# Antibody design against a Bacillota copper chaperone

This site asks an antibody to cover a chemically mixed surface. Methionine and cysteine side chains lie beside a helix bearing histidine, alanine and lysine, while a nearby turn exposes polar backbone. A binder has to fit the nonpolar parts while giving hydrogen-bond partners to the polar groups it shields from water.

The target is a copper chaperone from Bacillota: MVKTILKIEGMMCGMCESHINAAIRKHFDVKKVKSSHKKGQTVIVSYEKIDTRALKKVIDETGYTLKSVEQSEDE

The starting binder is an antibody Fv: VH: QVQLVQSGAEVKKPGASVKVSCKAFGYTFTDDVMHWVRQAPGQGLEWVGWINLGDGYKRYAQKFQGRVTMTRDTSISTAYMELSRLRSDDTAVYYCARAEISEPFGFDSWGQGTMVTVSS VL: DIQMTQSPSSVSASVGDRVTIACQASQYIFNFLNWYQQRPGKAPQLLIYKATNLHSGVPSRFSGSGSGTDFTLTINSLQPEDFATYYCQQYLFVPFTFGGGTKLEIK

Predicted starting complex, target first:
Amino acid sequence: MVKTILKIEGMMCGMCESHINAAIRKHFDVKKVKSSHKKGQTVIVSYEKIDTRALKKVIDETGYTLKSVEQSEDE
Amino acid sequence: QVQLVQSGAEVKKPGASVKVSCKAFGYTFTDDVMHWVRQAPGQGLEWVGWINLGDGYKRYAQKFQGRVTMTRDTSISTAYMELSRLRSDDTAVYYCARAEISEPFGFDSWGQGTMVTVSS
Amino acid sequence: DIQMTQSPSSVSASVGDRVTIACQASQYIFNFLNWYQQRPGKAPQLLIYKATNLHSGVPSRFSGSGSGTDFTLTINSLQPEDFATYYCQQYLFVPFTFGGGTKLEIK
């Protein structure tokens, strides 16, 4: 299992959270995705590492701004 | 009751800049997102970008990146769009369109439009 | 960019008719689609958001359906004020592109 934490600028509400979640699920095979506009954060759980260049491209296409990516592997 | 009043028509030469204003009445300005949309004569609608009127976060369509600047002045409830290095295919009616922050992509109130004509 | 293709580009109809307008996205956009009405010489007005939800104050003769790539706006029992141009718009990815419009004219 891989946990990916995105810091994202521009989320304003629950609609923006749903918007990002949909964009992530469209482009990546993920077990779980949860976005929080209050934290400016999206947490992704997947079986494999997600390419950070691909993440930046998808987030940029949504109209929000990817500030940082942190990935960790859990057993 | 939301009302958006835009600045008057502009005639510009190629290479100039234009700044369109959009003044809001009847609601809390900083609780909204302002979109800008243009319409060339006899043509459809083209999205230019948005600005969050509360925190100033903004995003532009790539084709306008580097030529457009969106700003706001919360003290007078006014949003602005400035387009530089104008060319003839920038001739259009420019609309401001607001969305509530809770539904930021539903353009539920529109200004009357500002005609910008770019000609030699 | 996501292309939005509307059909037909124009339609002539009579008061009381039922009209459908189609909108197709070049990519899967879930339900991130709005419909707008633009009367001649006026700014657009929001009709439908999230593909199927009627905006406040919009008459119930308007309805939206579809998801994914294929969407439909339906107007039941046309009224004189419905003669306008109708636009779909996707908002999944920037730029938030509009369809080319469908002009609804009185017969």

All structures and binding effects described here are computed predictions, not experimental findings. Binder residues carry H: for the heavy chain or L: for the light chain, and target residues have no prefix. Numbering is sequential along each chain and follows no antibody scheme.

In the starting model, the heavy chain surrounds M12 and hydrogen-bonds to the backbone between D60 and T65. The light chain lies along the helix from M15 to H27 and reaches E61. Each design is built on and compared with the best so far, called the working design.

## H:N52L/I101F and L:Q27V

In the computational screen, H:N52L/I101F with L:Q27V is predicted to weaken binding greatly. H:N52 and H:I101 both rest against M12, and L:Q27 hydrogen-bonds to K26. Valine cannot make that side-chain bond, and phenylalanine may crowd M12. The variant has no reliable modelled pose, so neither explanation can be singled out. The starting sequence remains the working design.

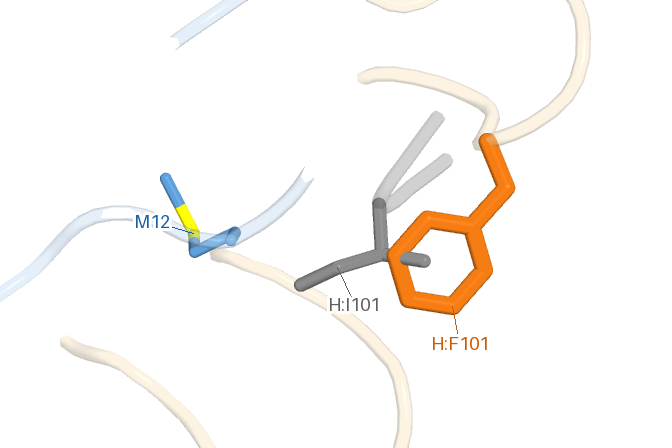
H:I101F beside target M12, overlaid on the earlier pose, with the old side chain gray, the new one orange and the target blue. The close-ups each come from a single predicted structure, whose polar contacts are dashed; the discussion ignores those that don't recur across predictions.

## H:W50F/E103V/P104F

Placed in the working design, H:W50F/E103V/P104F appears strongly unfavorable to predicted binding. H:W50 lies against G63 and Y64, H:E103 only grazes M15, and H:P104 nestles among M12, C13 and M15. The new contacts are uncertain. Replacing proline both frees the CDR-H3 backbone and adds bulk, which could spoil that fit, although the other mutations may also contribute. None is kept.

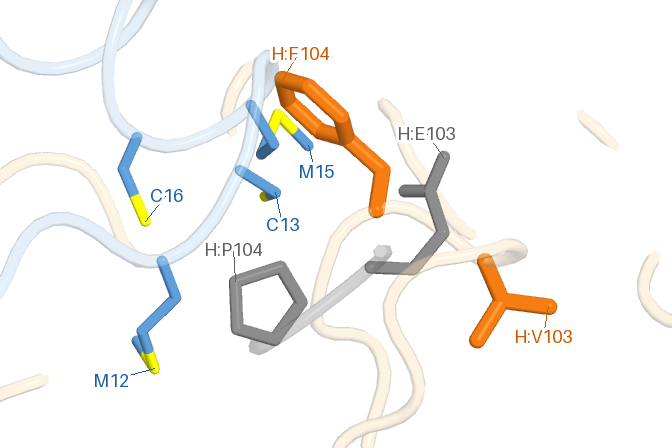
H:P104F and H:E103V overlaid on the earlier pose, with target M12, C13, M15 and C16.

## L:Y91S

If L:Y91S goes ahead, the working design is expected to remain by far the better binder. This CDR-L3 tyrosine touches M15 and hydrogen-bonds to H19 through its backbone. Serine has the same backbone, yet the model cannot place the variant with confidence. The ring may be needed to fill space near M15 or to support the loop facing H19. Tyrosine stays.

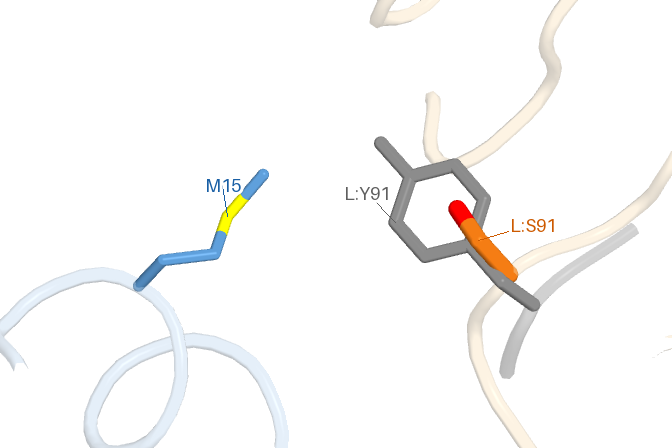
L:Y91S overlaid on the earlier pose, next to target M15.

## H:Y57V and L:F93V/V94A

Once H:Y57V and L:F93V/V94A are introduced, the antibody is predicted to become a much weaker binder. H:Y57 covers E9 and G10, and hydrogen-bonds to the G63 backbone and to both backbone and side chain of T65. L:F93 sits among A23, H27, E61 and T62, while L:V94 touches E61 and G63 and pairs backbone to backbone with E61.

Every replacement is smaller, and no dependable pose emerges. Lost packing and the missing tyrosine hydroxyl are plausible causes. The set is dropped.

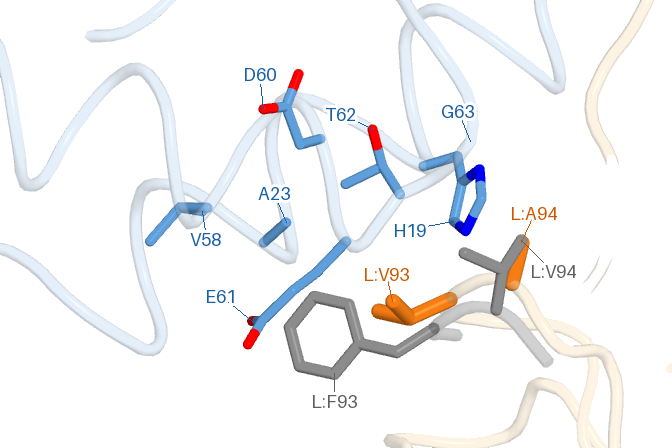
L:F93V/V94A overlaid on the earlier pose, with target H19, A23, V58 and D60 to G63.

## L:Y28K/L92D/F93Y

For the L:Y28K/L92D/F93Y variant, modelled binding deteriorates sharply. L:Y28 and L:L92 use their backbones to hydrogen-bond to K26 and H19, respectively. Those bonds could survive substitution, but the variant's geometry is too uncertain to tell. Lysine may repel K26, aspartate may be costly to bury, and the new hydroxyl may not fit where L:F93 sits. The working design is unchanged.

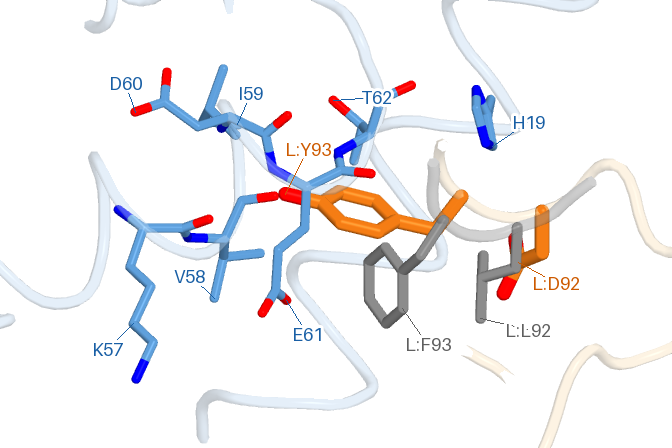
L:L92D/F93Y overlaid on the earlier pose, with target H19 and K57 to T62.

## H:P104Y

With H:P104Y, binding is expected to fall far below that of the working design. Proline fits against M12, C13 and M15, whereas tyrosine only brushes M15. The surroundings shift too: H:I101 reaches C13, and L:F96 replaces H:F105 against H19. The larger residue thus achieves less contact, suggesting that this sulfur-rich patch suits a compact, constrained turn. The earlier design containing H:P104F is consistent with that reading, and proline stays.

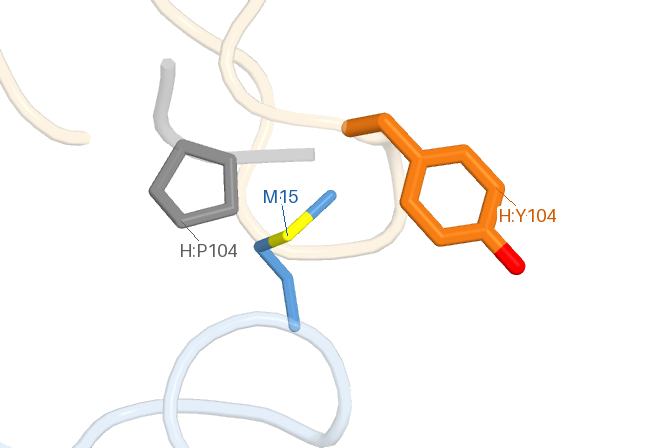
H:P104Y near target M15, with the old binder overlaid on the new pose.

## H:W50Y

In the screen, H:W50Y is predicted to weaken binding severely. Tryptophan lays a broad, flat ring system against G63 and Y64, and the tyrosine variant yields no trustworthy arrangement. Glycine leaves the backbone open to close packing, which a smaller ring may exploit less well. This inference also fits the earlier combination containing H:W50F. Tryptophan is retained.

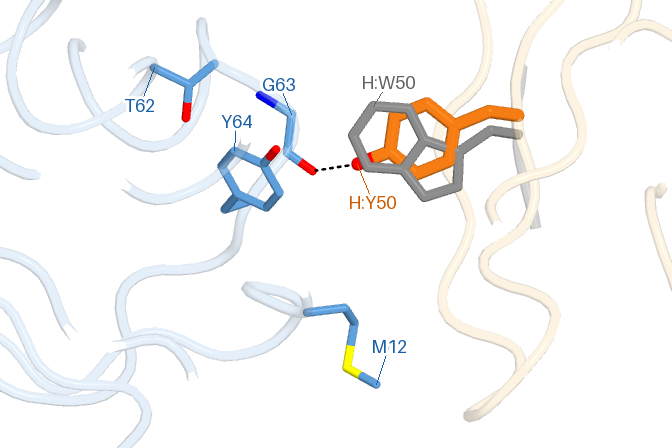
H:W50Y with target M12, T62, G63 and Y64.

## L:Y91Q

Placed in the working design, L:Y91Q looks highly unfavorable to computed binding. The tyrosine's contact with M15 and backbone bond to H19 cannot be traced reliably in the variant. Glutamine reaches further than serine but also fares badly, which suggests that the position needs a rigid, largely nonpolar ring. The mutation is set aside.

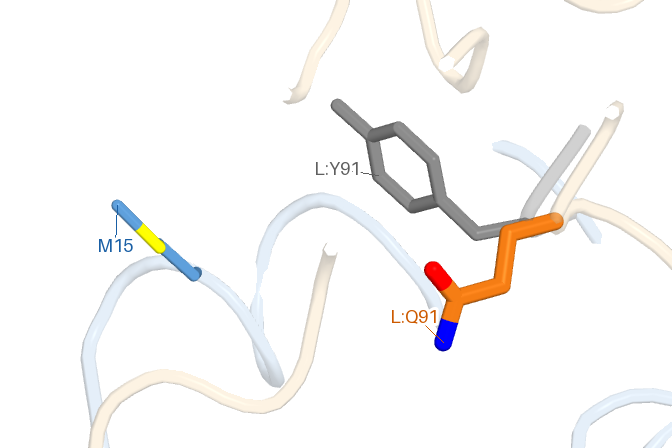
L:Y91Q beside target M15.

## H:E103N

If H:E103N goes ahead, the working design is predicted to be outperformed. Glutamate hardly reaches M15, but asparagine settles against it. Meanwhile, H:W50 gains contact with M12 and loses it with G63. A neutral amide is generally easier to remove from water than a carboxylate, which may explain its advantage beside methionine. H:E103N joins the working design.

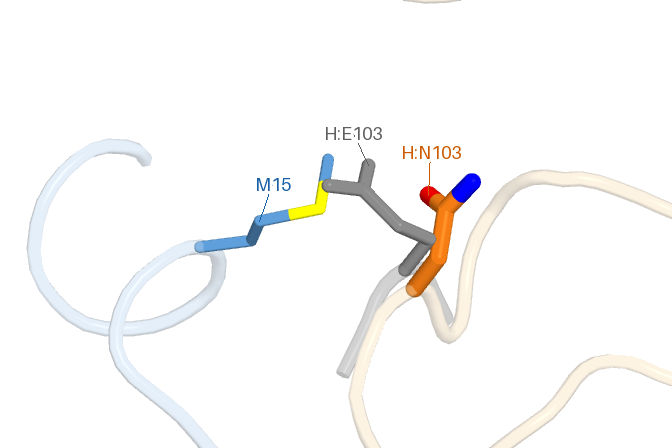
H:E103N beside target M15.

## H:R59Y

Once H:R59Y is introduced, the antibody becomes a far weaker binder in the model. This CDR-H2 arginine hydrogen-bonds to the backbones of D60 and Y64 and leans on G63. No convincing pose is found with tyrosine, whose hydroxyl probably cannot bridge backbone carbonyls as the branched guanidinium group can. Arginine stays.

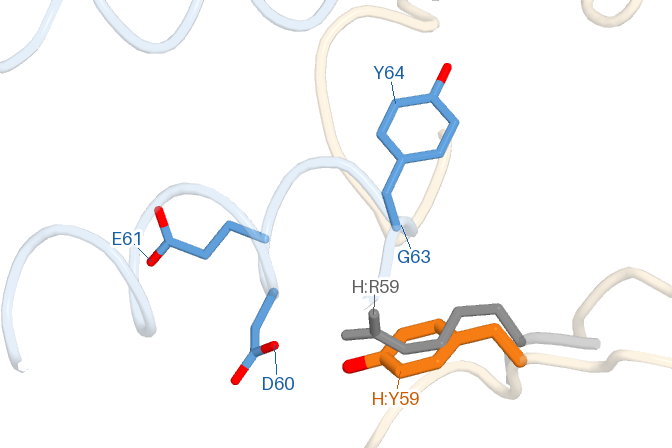
H:R59Y overlaid on the earlier pose, with target D60, E61, G63 and Y64.

## L:Q27Y

For the L:Q27Y variant, predicted binding deteriorates. Glutamine hydrogen-bonds to K26, whereas tyrosine lies against K26 and H27 and bonds to H27. Next door, L:Y28 trades its backbone bond to K26 for packing, and L:F93 loses a contact with that lysine. The added packing apparently does not repay the loss of hydrogen bonds around K26, so glutamine is kept.

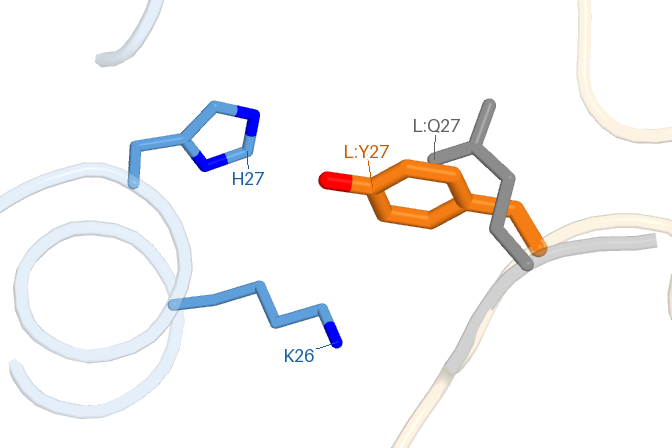
L:Q27Y with target K26 and H27.

## L:V94L

With L:V94L, binding is expected to increase relative to the working design. Leucine preserves the backbone bond to E61 and the contact with G63, but no longer packs against E61. H:W50 also loses contact with Y64, and H:N52 with M12. These contacts do not explain the gain. L:V94L is carried forward alongside H:E103N.

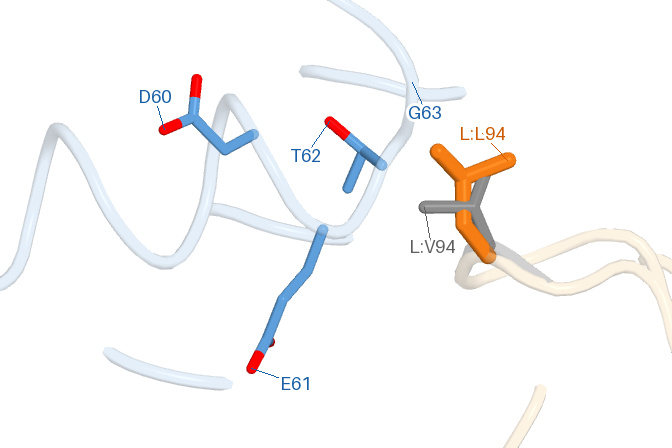
L:V94L with target D60, E61, T62 and G63.

## L:N31D/Y91F/L92F

In the screen, L:N31D/Y91F/L92F is predicted to strengthen binding. In the working design at this stage, L:Y91 and L:L92 contribute only their backbone bonds to H19. Both phenylalanines keep those bonds, while L:F91 meets M15 and L:F92 spreads over A22, A23 and K26. Neither L:N31 nor L:D31 touches the target steadily. In exchange, H:N103 and L:K50 ease away from M15, and L:F93 from A23.

Small alanines leave room for a ring to lie along the helix, so better nonpolar coverage is a reasonable explanation, though no single mutation can take the credit. All three enter the working design.

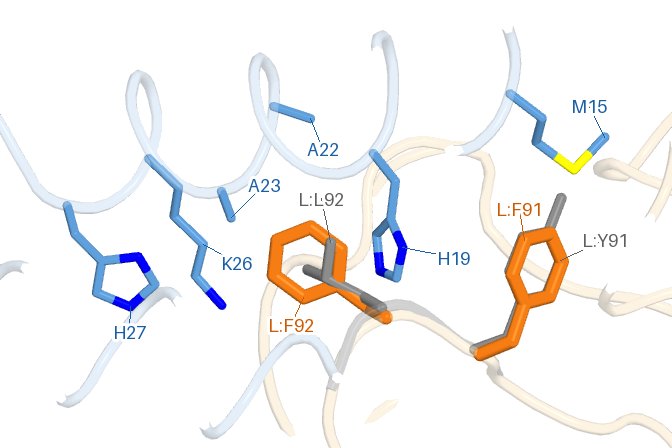
L:Y91F/L92F with target M15, H19, A22, A23, K26 and H27.

## H:N103Y and L:F93K/L94V

Placed in the working design, H:N103Y with L:F93K/L94V appears very unfavorable to predicted binding. H:N103 now only skims M15, L:F93 rests on H27, E61 and T62, and L:L94 engages E61 and G63. The variant cannot be positioned reliably. Lysine could in principle pair with E61, but it removes the aromatic face, while valine reverses an earlier gain and tyrosine adds bulk to CDR-H3. Any of these may contribute, and none is adopted.

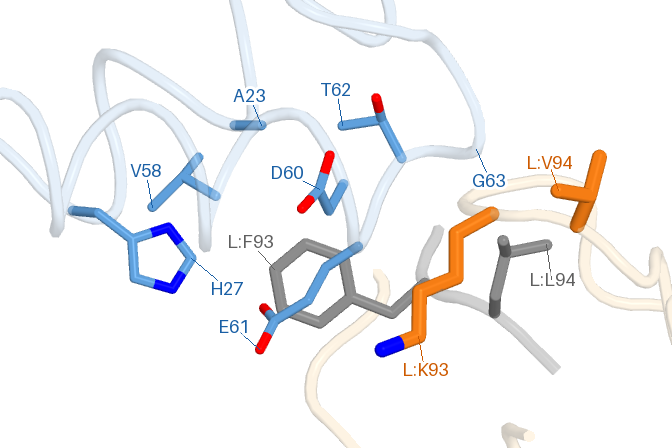
L:F93K/L94V with target A23, H27, V58 and D60 to G63.

## L:K50L/F91I/L94D

If L:K50L/F91I/L94D goes ahead, the working design is expected to stay much the better binder. L:K50 makes only glancing contact with M15, whereas L:F91 lies against it and L:L94 covers G63. Without a credible pose, the causes remain inferences: isoleucine removes the ring, as serine and glutamine do, and aspartate brings negative charge near D60 and E61. The working design stands.

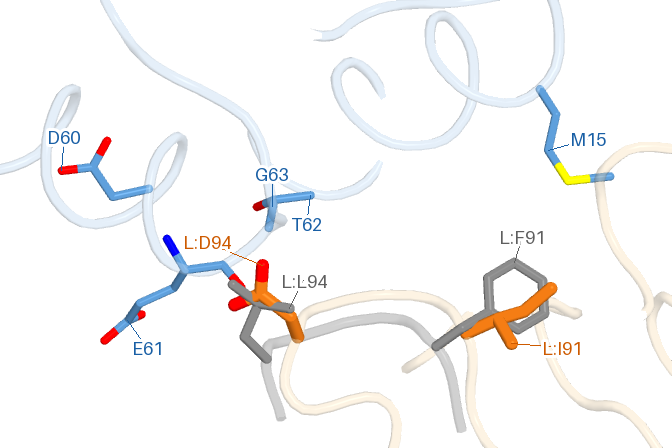
L:F91I/L94D overlaid on the earlier pose, with target M15 and D60 to G63.

## H:E103N and L:N31D/Y91F/L92F/V94L

The best design overall combines H:E103N with L:N31D/Y91F/L92F/V94L. It is predicted to bind far better than the starting antibody, and its interface is modelled with confidence.

Its sequence is: VH: QVQLVQSGAEVKKPGASVKVSCKAFGYTFTDDVMHWVRQAPGQGLEWVGWINLGDGYKRYAQKFQGRVTMTRDTSISTAYMELSRLRSDDTAVYYCARAEISNPFGFDSWGQGTMVTVSS VL: DIQMTQSPSSVSASVGDRVTIACQASQYIFDFLNWYQQRPGKAPQLLIYKATNLHSGVPSRFSGSGSGTDFTLTINSLQPEDFATYYCQQFFFLPFTFGGGTKLEIK

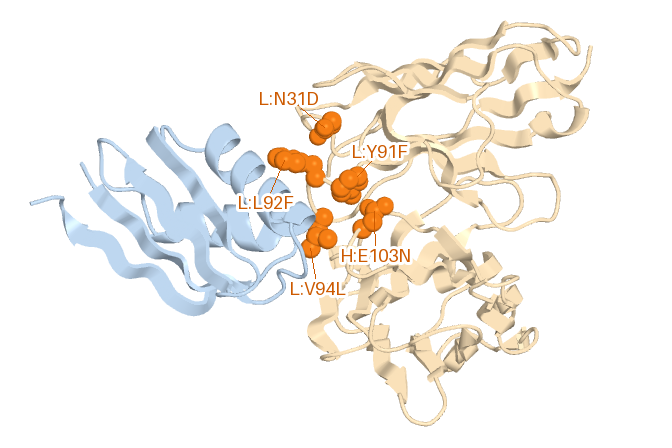
The whole final complex, with the target pale blue, the binder pale orange and the side chains that differ from the start as orange spheres.

## What this target wants from a binder

Around M12, C13 and M15, the predictions favor a close nonpolar fit, with compact H:P104 and broad H:W50. Tyrosine is a poor substitute for either. H:V33 and H:I101 complete the cover over M12, and neutral H:N103 is preferred to glutamate at the edge.

Along the helix, they favor an aromatic CDR-L3: L:F91 on M15, L:F92 over the alanines and L:F93 between H27 and T62, followed by hydrophobic L:L94 at G63. Single mutations support the need for a ring at L:91, whereas the evidence for L:92 and L:93 comes only from combinations.

The favored designs also preserve the hydrogen bonds from H:R59 and H:Y57 to the target backbone, from L:Q27 and the L:Y28 backbone to K26, and from the CDR-L3 backbone to H19 and E61. The predictions argue against trading these bonds for bulk, shrinking the central aromatic residues or enlarging H:P104. More tentatively, they disfavor charged side chains at L:92 to L:94.